Substitutions in a minibinder against a bacterial Aha1-like protein

The target is a bacterial Activator of Hsp90 ATPase homologue 1/2-like C-terminal domain-containing protein, or possibly one domain of it: MSSHAITVRKLLHASRDEVFDAWLDAEGLCAWMLPGTMKHCDAMLEPRVGGRFHIFMRSSRIEYAHSGEYRVLDRPSKLVFTWQSSYMNQQETLVTVDLFDRDGLCELVLTHERVPSELAPKGVSIGWRQMLDKLDASLQAPGANAIVQPRA

The starting design is a 73-residue minibinder with three helices: SDDEEALKEIDKQAKKFNKALKKATAKNQNPSDKEKDEVIKYARKLIKLYQKNKKFEDPEDMYLLTPTIAMLQ

Co-folded model of the target and the binder:
Amino acid sequence: MSSHAITVRKLLHASRDEVFDAWLDAEGLCAWMLPGTMKHCDAMLEPRVGGRFHIFMRSSRIEYAHSGEYRVLDRPSKLVFTWQSSYMNQQETLVTVDLFDRDGLCELVLTHERVPSELAPKGVSIGWRQMLDKLDASLQAPGANAIVQPRA
Amino acid sequence: SDDEEALKEIDKQAKKFNKALKKATAKNQNPSDKEKDEVIKYARKLIKLYQKNKKFEDPEDMYLLTPTIAMLQ
């Protein structure tokens, strides 16, 4: 049985701190971690090394779950976590997220290793790119940084 | 009508698939052969219903059902 790795890169219009923290915000996570037109996400996270996460997603009719364990949480520059999904027969894979400062923006490099050969690499890459595009959009939302004015 | 019956059957098989998949993955262990067979059965039924009733097809479901079968075989 063979496996492969994929890499996805994106320049995000937010700081490394903001991008790092978005990966560990259970309520915010469901705003962006939904590939394509999926309709529902619930997330439960234990955001510490050795902690686990569970993410539930639903299309219009069918439901899938993802889960894993945090292996590295080096704020603000690196997250590593295992990743297993019900559509992969719970086969454990590994995701590394590296964050680089680029003049106040964040270059995110995601590497997903041990991806089973039964999965098309293009489909896995597209799913991640769709979610990262949503992350960038969510971090740029006008309410995120502009609504509250200090008094006096 | 035929559309109402098709939607009803699609929804029925999707619910069976969801239940079978949850059972197969609940223990954080490899599913038994019987659990695998149940997931594959309902995944195949749902794919066939979508193929016969393409106007009700959910592309996200098709994207997920095919690798689900491949991984369990």

The site consists mostly of loops. Target Arg61 forms a salt bridge with binder Asp11 and hydrogen bonds with binder Tyr50 and the Phe56 backbone. Nearby, target Ile62, Tyr64 and Tyr87 offer hydrophobic surface, while the binder's third helix reaches the target loops around Thr37, Asn89 and Glu118. All structures and effects on binding here are computed, not measured, and each outcome reflects how a predicted interface is rated.

Trial 1 makes the binder substitutions p.Thr25Ala/p.Ile40Leu/p.Ala70Asp. Thr25 rests against target Ser86 and Gln90, Ile40 has no steady partner, and Ala70 meets target Glu118. The modelled interface deteriorates sharply, and the binder can no longer be placed reliably. Repulsion between Asp70 and target Glu118 is plausible, though not tested alone.

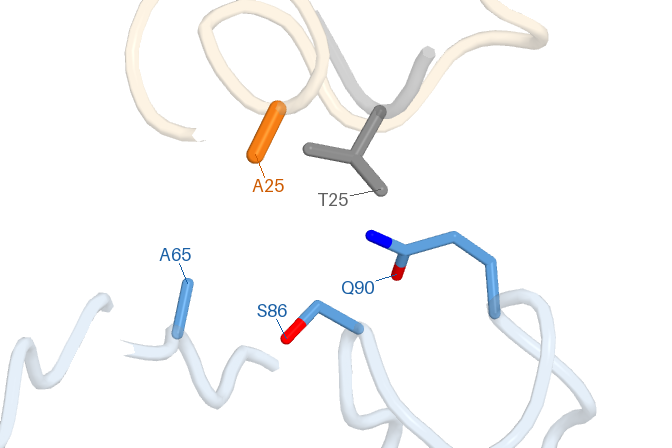
The p.Thr25Ala site, with the old side chain gray, the new one orange, and target Ala65, Ser86 and Gln90 blue. In every panel, a dashed line is a polar contact in that particular model; the text follows the consensus of the predictions, so the two can differ.

Trial 2, p.Pro67Ser, replaces a third-helix proline lying against target Leu119. The modelled interface deteriorates greatly, leaving no dependable pose. Proline often disrupts helices, but here its nonpolar ring, or the backbone shape it imposes, may suit the target.

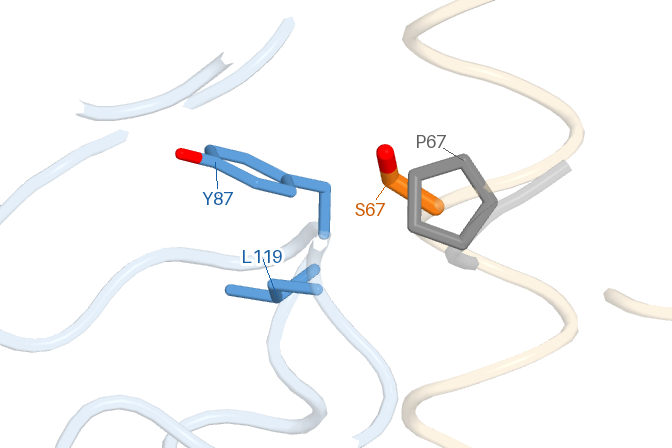
Target Tyr87 and Leu119 with p.Pro67Ser, overlaid on the earlier pose.

Trial 3 is p.Thr68Asp, at a threonine that only grazes target Tyr64 and Tyr87. A large deterioration of the modelled interface follows, and placement becomes uncertain. A carboxylate is probably costly to strip of water beside these aromatic rings.

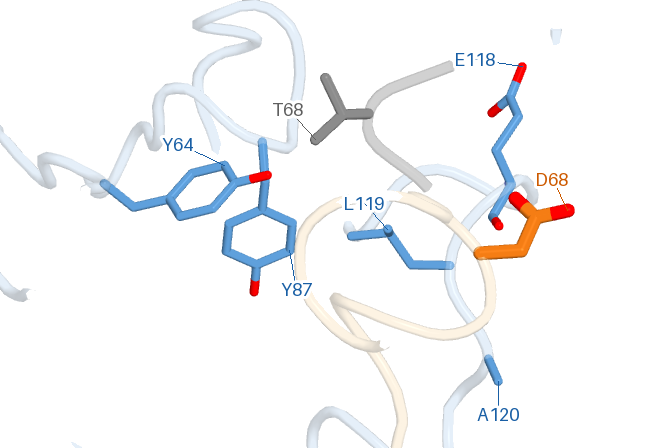
The earlier pose with p.Thr68Asp overlaid near target Tyr64, Tyr87 and Glu118.

In trial 4, p.Glu60Gln changes a third-helix glutamate that hydrogen-bonds to the backbone of target Thr37. The modelled interface improves, making this the best design so far. Gln60 lies against target Met38, suggesting that this loop prefers an uncharged neighbor.

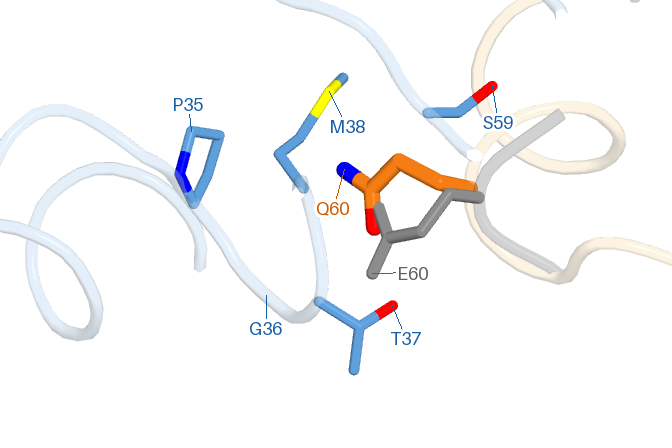
Target Pro35 through Met38 and Ser59 around p.Glu60Gln.

Trial 5 combines p.Thr25Ala/p.Pro31Gln/p.Tyr63Phe. Thr25 contacts target Ser86 and Gln90, loop residue Pro31 brushes target Asn89, and Tyr63 meets target Gly123 and bonds to the Val124 backbone. The modelled interface improves, and all three are kept. Gln31 hydrogen-bonds to target Asn89, Phe63 covers target Leu119 and Gly123, and Ala25 keeps only faint contact. The new bond and packing may outweigh the losses.

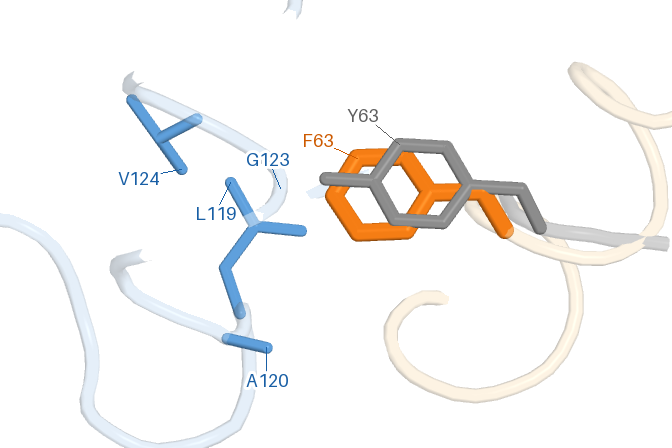
Target Leu119, Gly123 and Val124 around p.Tyr63Phe.

Trial 6 tests p.Gln29Gly/p.Leu64Val/p.Thr68Ser. Loop residue Gln29 touches target Asn89, Leu64 sits against target Tyr64 and Tyr87, and Thr68 skims the latter. The modelled interface is essentially unchanged, so none is adopted. Val64 retains both tyrosines and adds target Ile62, while Gly29 and Ser68 make marginal contact. Small gains and losses may cancel.

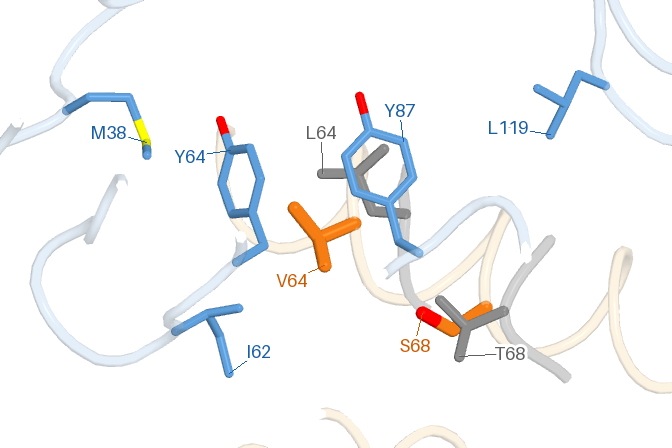
Target Ile62, Tyr64 and Tyr87 around p.Leu64Val/p.Thr68Ser.

Trial 7 introduces p.Ala24Met/p.Gln29Lys/p.Pro67Asp. Ala24 has no regular partner, Gln29 meets target Asn89, and Pro67 meets target Glu118 and Leu119. The modelled interface deteriorates severely. The binder shifts, with Asp67 against target Tyr87 and neither Met24 nor Lys29 engaged. As in trial 2, losing the proline is a likely contributor.

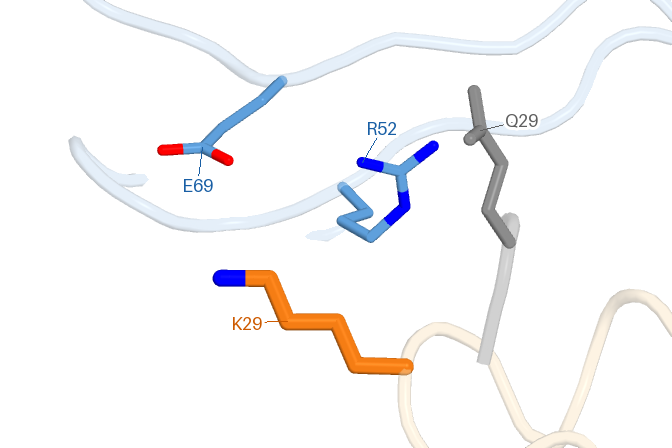
Target Arg52 and Glu69 near p.Gln29Lys, with the old binder overlaid on the new pose.

Trial 8 is p.Ile10Val/p.Tyr50Arg/p.Leu64Phe. Ile10 and Tyr50, on the first and second helices, both hold target Arg61, and Leu64 contacts target Tyr64 and Tyr87. The modelled interface deteriorates greatly. Phe64 adds target Met38, but Val10 scarcely reaches the arginine and Arg50 disengages. Loosening the grip on target Arg61 while placing a like charge nearby could explain this.

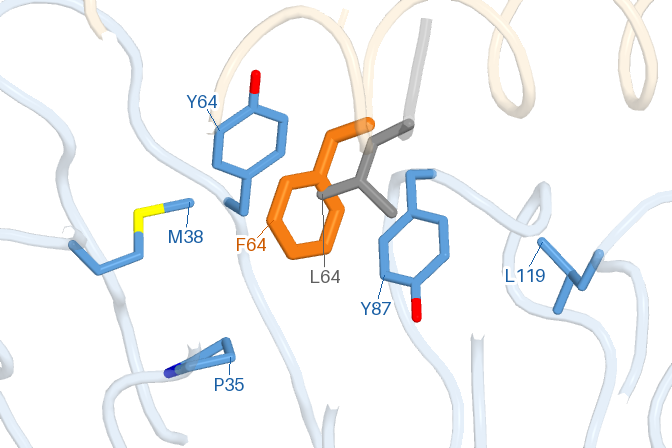
Target Met38, Tyr64 and Tyr87 around p.Leu64Phe.

Trial 9 makes p.Gln29Glu/p.Asp61Glu/p.Leu64Met. Gln29 touches target Asn89, Asp61 hydrogen-bonds to target Ser59 and Tyr64, and Leu64 meets target Tyr64 and Tyr87. Here the modelled interface deteriorates. Glu29 loses contact and Met64 keeps its partners, while Glu61 trades the tyrosine bond for bonds to the target backbone from Ser60 to Ile62. The longer acid may fit less well despite its added bonds.

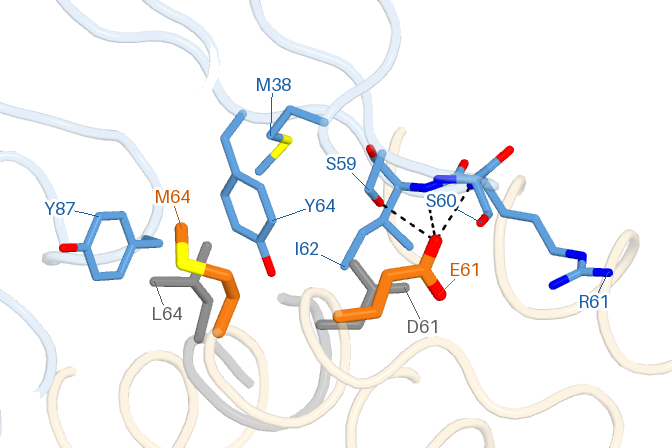
Target Ser59 through Ile62, Tyr64 and Tyr87 around p.Asp61Glu/p.Leu64Met.

Trial 10 tests p.Ala14Val/p.Phe63Val/p.Leu72Tyr. Ala14 contacts target Arg61, Phe63 covers target Leu119 and Gly123, and Leu72 touches target Asn89. The modelled interface improves, and the set is carried forward. Val14 keeps its partner, Val63 loses steady contact, and Tyr72 adds a hydrogen bond to the backbone of target Ser86. That bond may secure the end of the third helix.

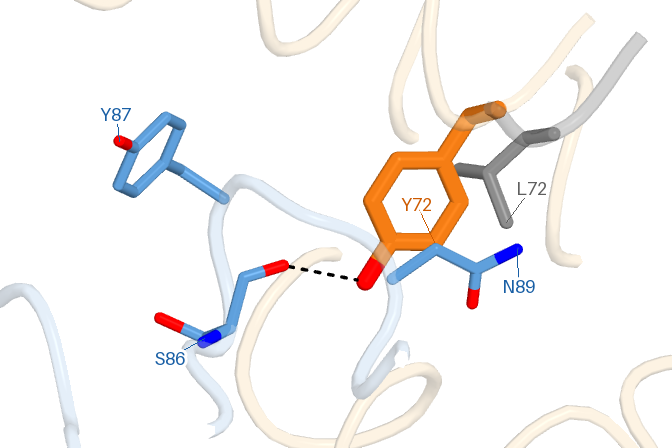
Target Ser86, Tyr87 and Asn89 around p.Leu72Tyr.

Trial 11 combines p.Leu46Phe/p.Phe56Trp/p.Gln60Arg. Second-helix Leu46 grazes target Ile62, the Phe56 backbone bonds to target Arg61, and Gln60 rests on target Pro35 and Met38. The modelled interface deteriorates sharply. The binder docks differently, with Phe46 on target Met44 and Phe56, Trp56 on target Arg58, and Arg60 unengaged. Added bulk or charge may disfavor the original arrangement.

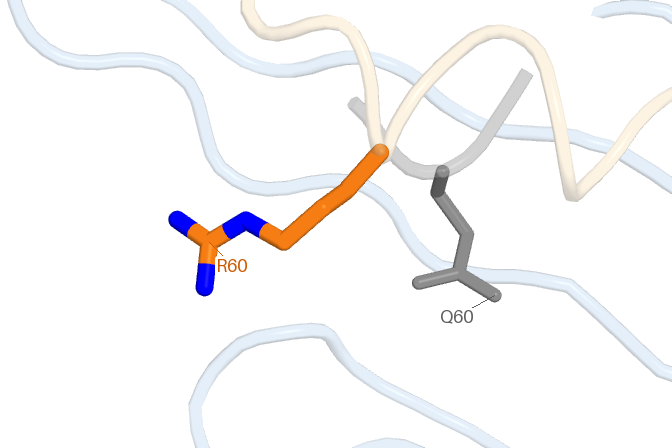
The p.Gln60Arg site, with the old binder overlaid on the new pose and no target residue close enough to draw.

Trial 12 introduces p.Val14Ala/p.Leu46Val/p.Gln60Met. Val14 touches target Arg61, Leu46 skims target Ile62, and Gln60 meets target Pro35 and Met38. The modelled interface improves, giving a new best design so far. Ala14 and Val46 keep the same contacts, while Met60 extends along target Pro35, Gly36, Thr37 and Met38. Its flexible, nonpolar chain probably suits this loop, though its effect is not isolated.

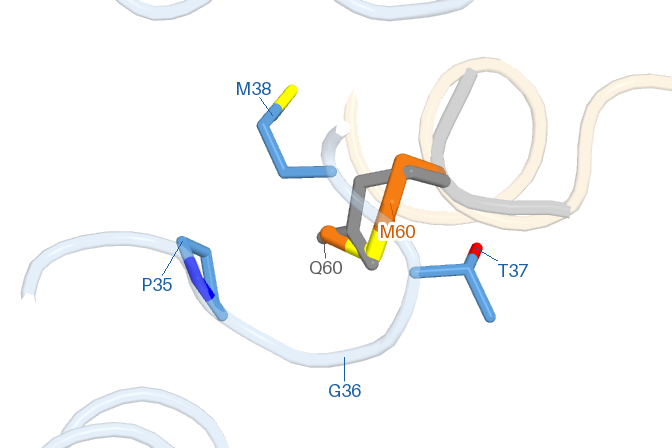
Target Pro35 through Met38 around p.Gln60Met.

Trial 13 is p.Asp11Glu/p.Met71Thr/p.Tyr72Gln. Asp11 pairs with target Arg61, Met71 nestles among target Met88, Gln91, Pro116, Glu118 and Leu119, and Tyr72 engages target Ser86 and Asn89. The modelled interface deteriorates severely, with no trustworthy placement. Threonine is probably too short to fill the methionine's space, although either other substitution could contribute.

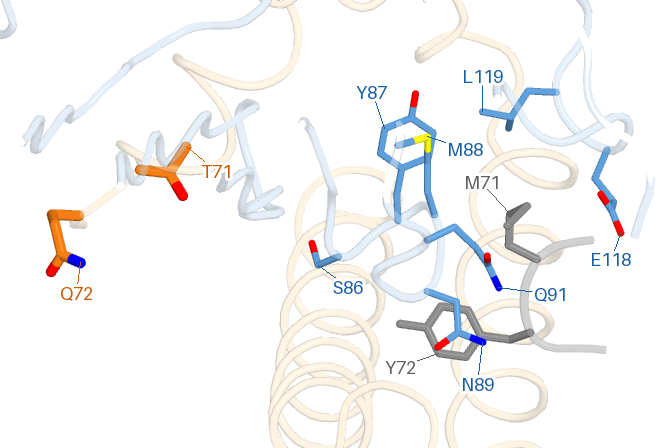
The earlier pose with p.Met71Thr/p.Tyr72Gln overlaid near target Ser86, Met88, Asn89 and Leu119.

Trial 14 makes p.Phe17Val/p.Ala25Gln/p.Tyr50Trp. First-helix Phe17 lies on target Ile62, Ala25 meets target Ser86 and Gln90, and Tyr50 bonds to target Arg61. The modelled interface deteriorates. Val17 still reaches the isoleucine, and Gln25 retains only target Gln90. Trp50 touches the arginine without a hydrogen bond, and binder Phe56 loses its bond too, so weaker anchoring there is a likely cause.

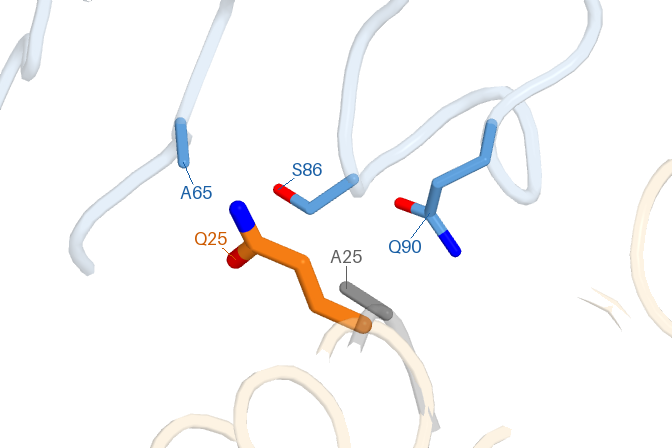
Target Ala65, Ser86 and Gln90 around p.Ala25Gln.

Trial 15 tests p.Gln31Ser/p.Tyr50Trp/p.Thr68Trp. Gln31 and Tyr50 hydrogen-bond to target Asn89 and Arg61 respectively, and Thr68 rests on target Tyr87. The modelled interface deteriorates greatly. In a shifted pose, Ser31 and Trp50 lack steady partners and Trp68 meets target Ser86. Lost bonds and crowding at binder position 68 may both matter.

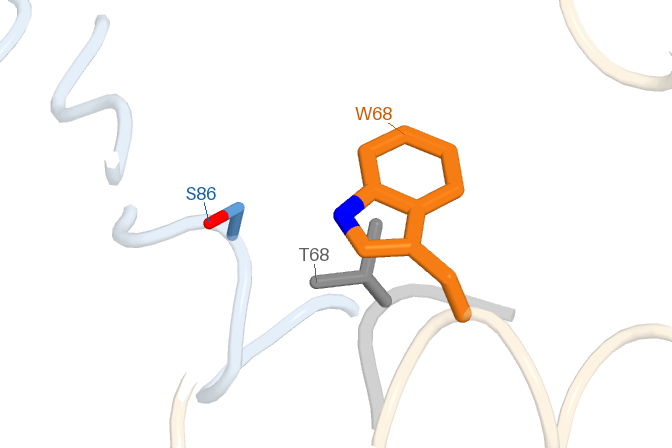
Target Ser86 near p.Thr68Trp, with the old binder overlaid on the new pose.

Trial 16 combines p.Asn18Leu/p.Gln31Ile/p.Tyr72Thr. Asn18 hydrogen-bonds to the target backbone at Arg61 and Glu63, Gln31 to target Asn89, and Tyr72 to the target backbone at Ser86. The modelled interface deteriorates sharply, and no reliable pose emerges. Leucine and isoleucine side chains cannot hydrogen-bond, which probably leaves polar target groups unsatisfied.

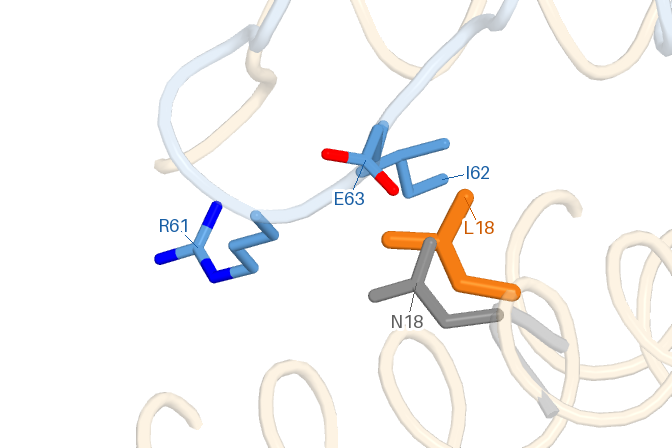
Target Arg61, Ile62 and Glu63 with p.Asn18Leu, overlaid on the earlier pose.

In trial 17, p.Asp61Ile replaces the aspartate bonded to target Ser59 and Tyr64. The modelled interface deteriorates severely. Ile61 touches target Ser59 and Ile62 but makes neither bond, and binder Tyr50, Phe56 and Asp58 also lose hydrogen bonds. The aspartate appears to organize the surrounding polar network.

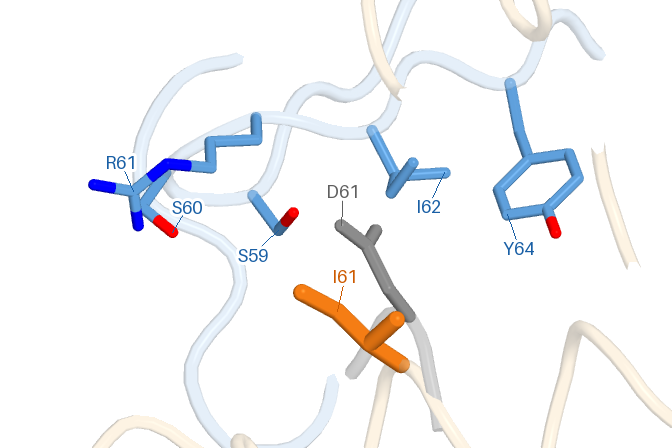
Target Ser59 through Ile62 and Tyr64 around p.Asp61Ile.

The best design overall comes from trial 12 and carries p.Thr25Ala/p.Pro31Gln/p.Leu46Val/p.Glu60Met/p.Tyr63Val/p.Leu72Tyr. Its interface is confidently predicted and greatly improved over the start.

Its sequence is: SDDEEALKEIDKQAKKFNKALKKAAAKNQNQSDKEKDEVIKYARKVIKLYQKNKKFEDPMDMVLLTPTIAMYQ

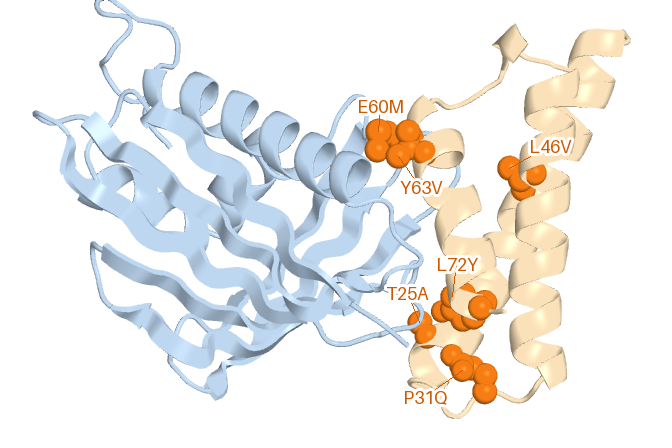
The whole final complex, with the target pale blue, the binder pale orange and side chains that differ from the start as orange spheres.

Against this target, the predictions favor a precise polar network along target Ser59 to Tyr64. Binder Asp11, Tyr50 and the Phe56 backbone hold target Arg61, binder Asn18 and Asp58 bond to the target backbone, and a short acid at binder position 61 links target Ser59 and Tyr64. Of these, only Asp61 is tested alone.

Along the binder's third helix, they favor an uncharged residue at 60, with methionine in the best design, a moderate aliphatic side chain at 64, proline at 67, a small neutral residue at 68 and methionine at 71. Binder Gln31 and Tyr72 add hydrogen bonds to the target loop from Ser86 to Asn89, though both arrive with other substitutions. The predictions argue against losing binder Pro67, placing an acid at 68 or making 61 hydrophobic. With less certainty, because the evidence comes from combined substitutions, they also disfavor replacing binder Tyr50, shortening Met71 or exchanging the hydrogen-bonding amides at 18 and 31 for nonpolar side chains.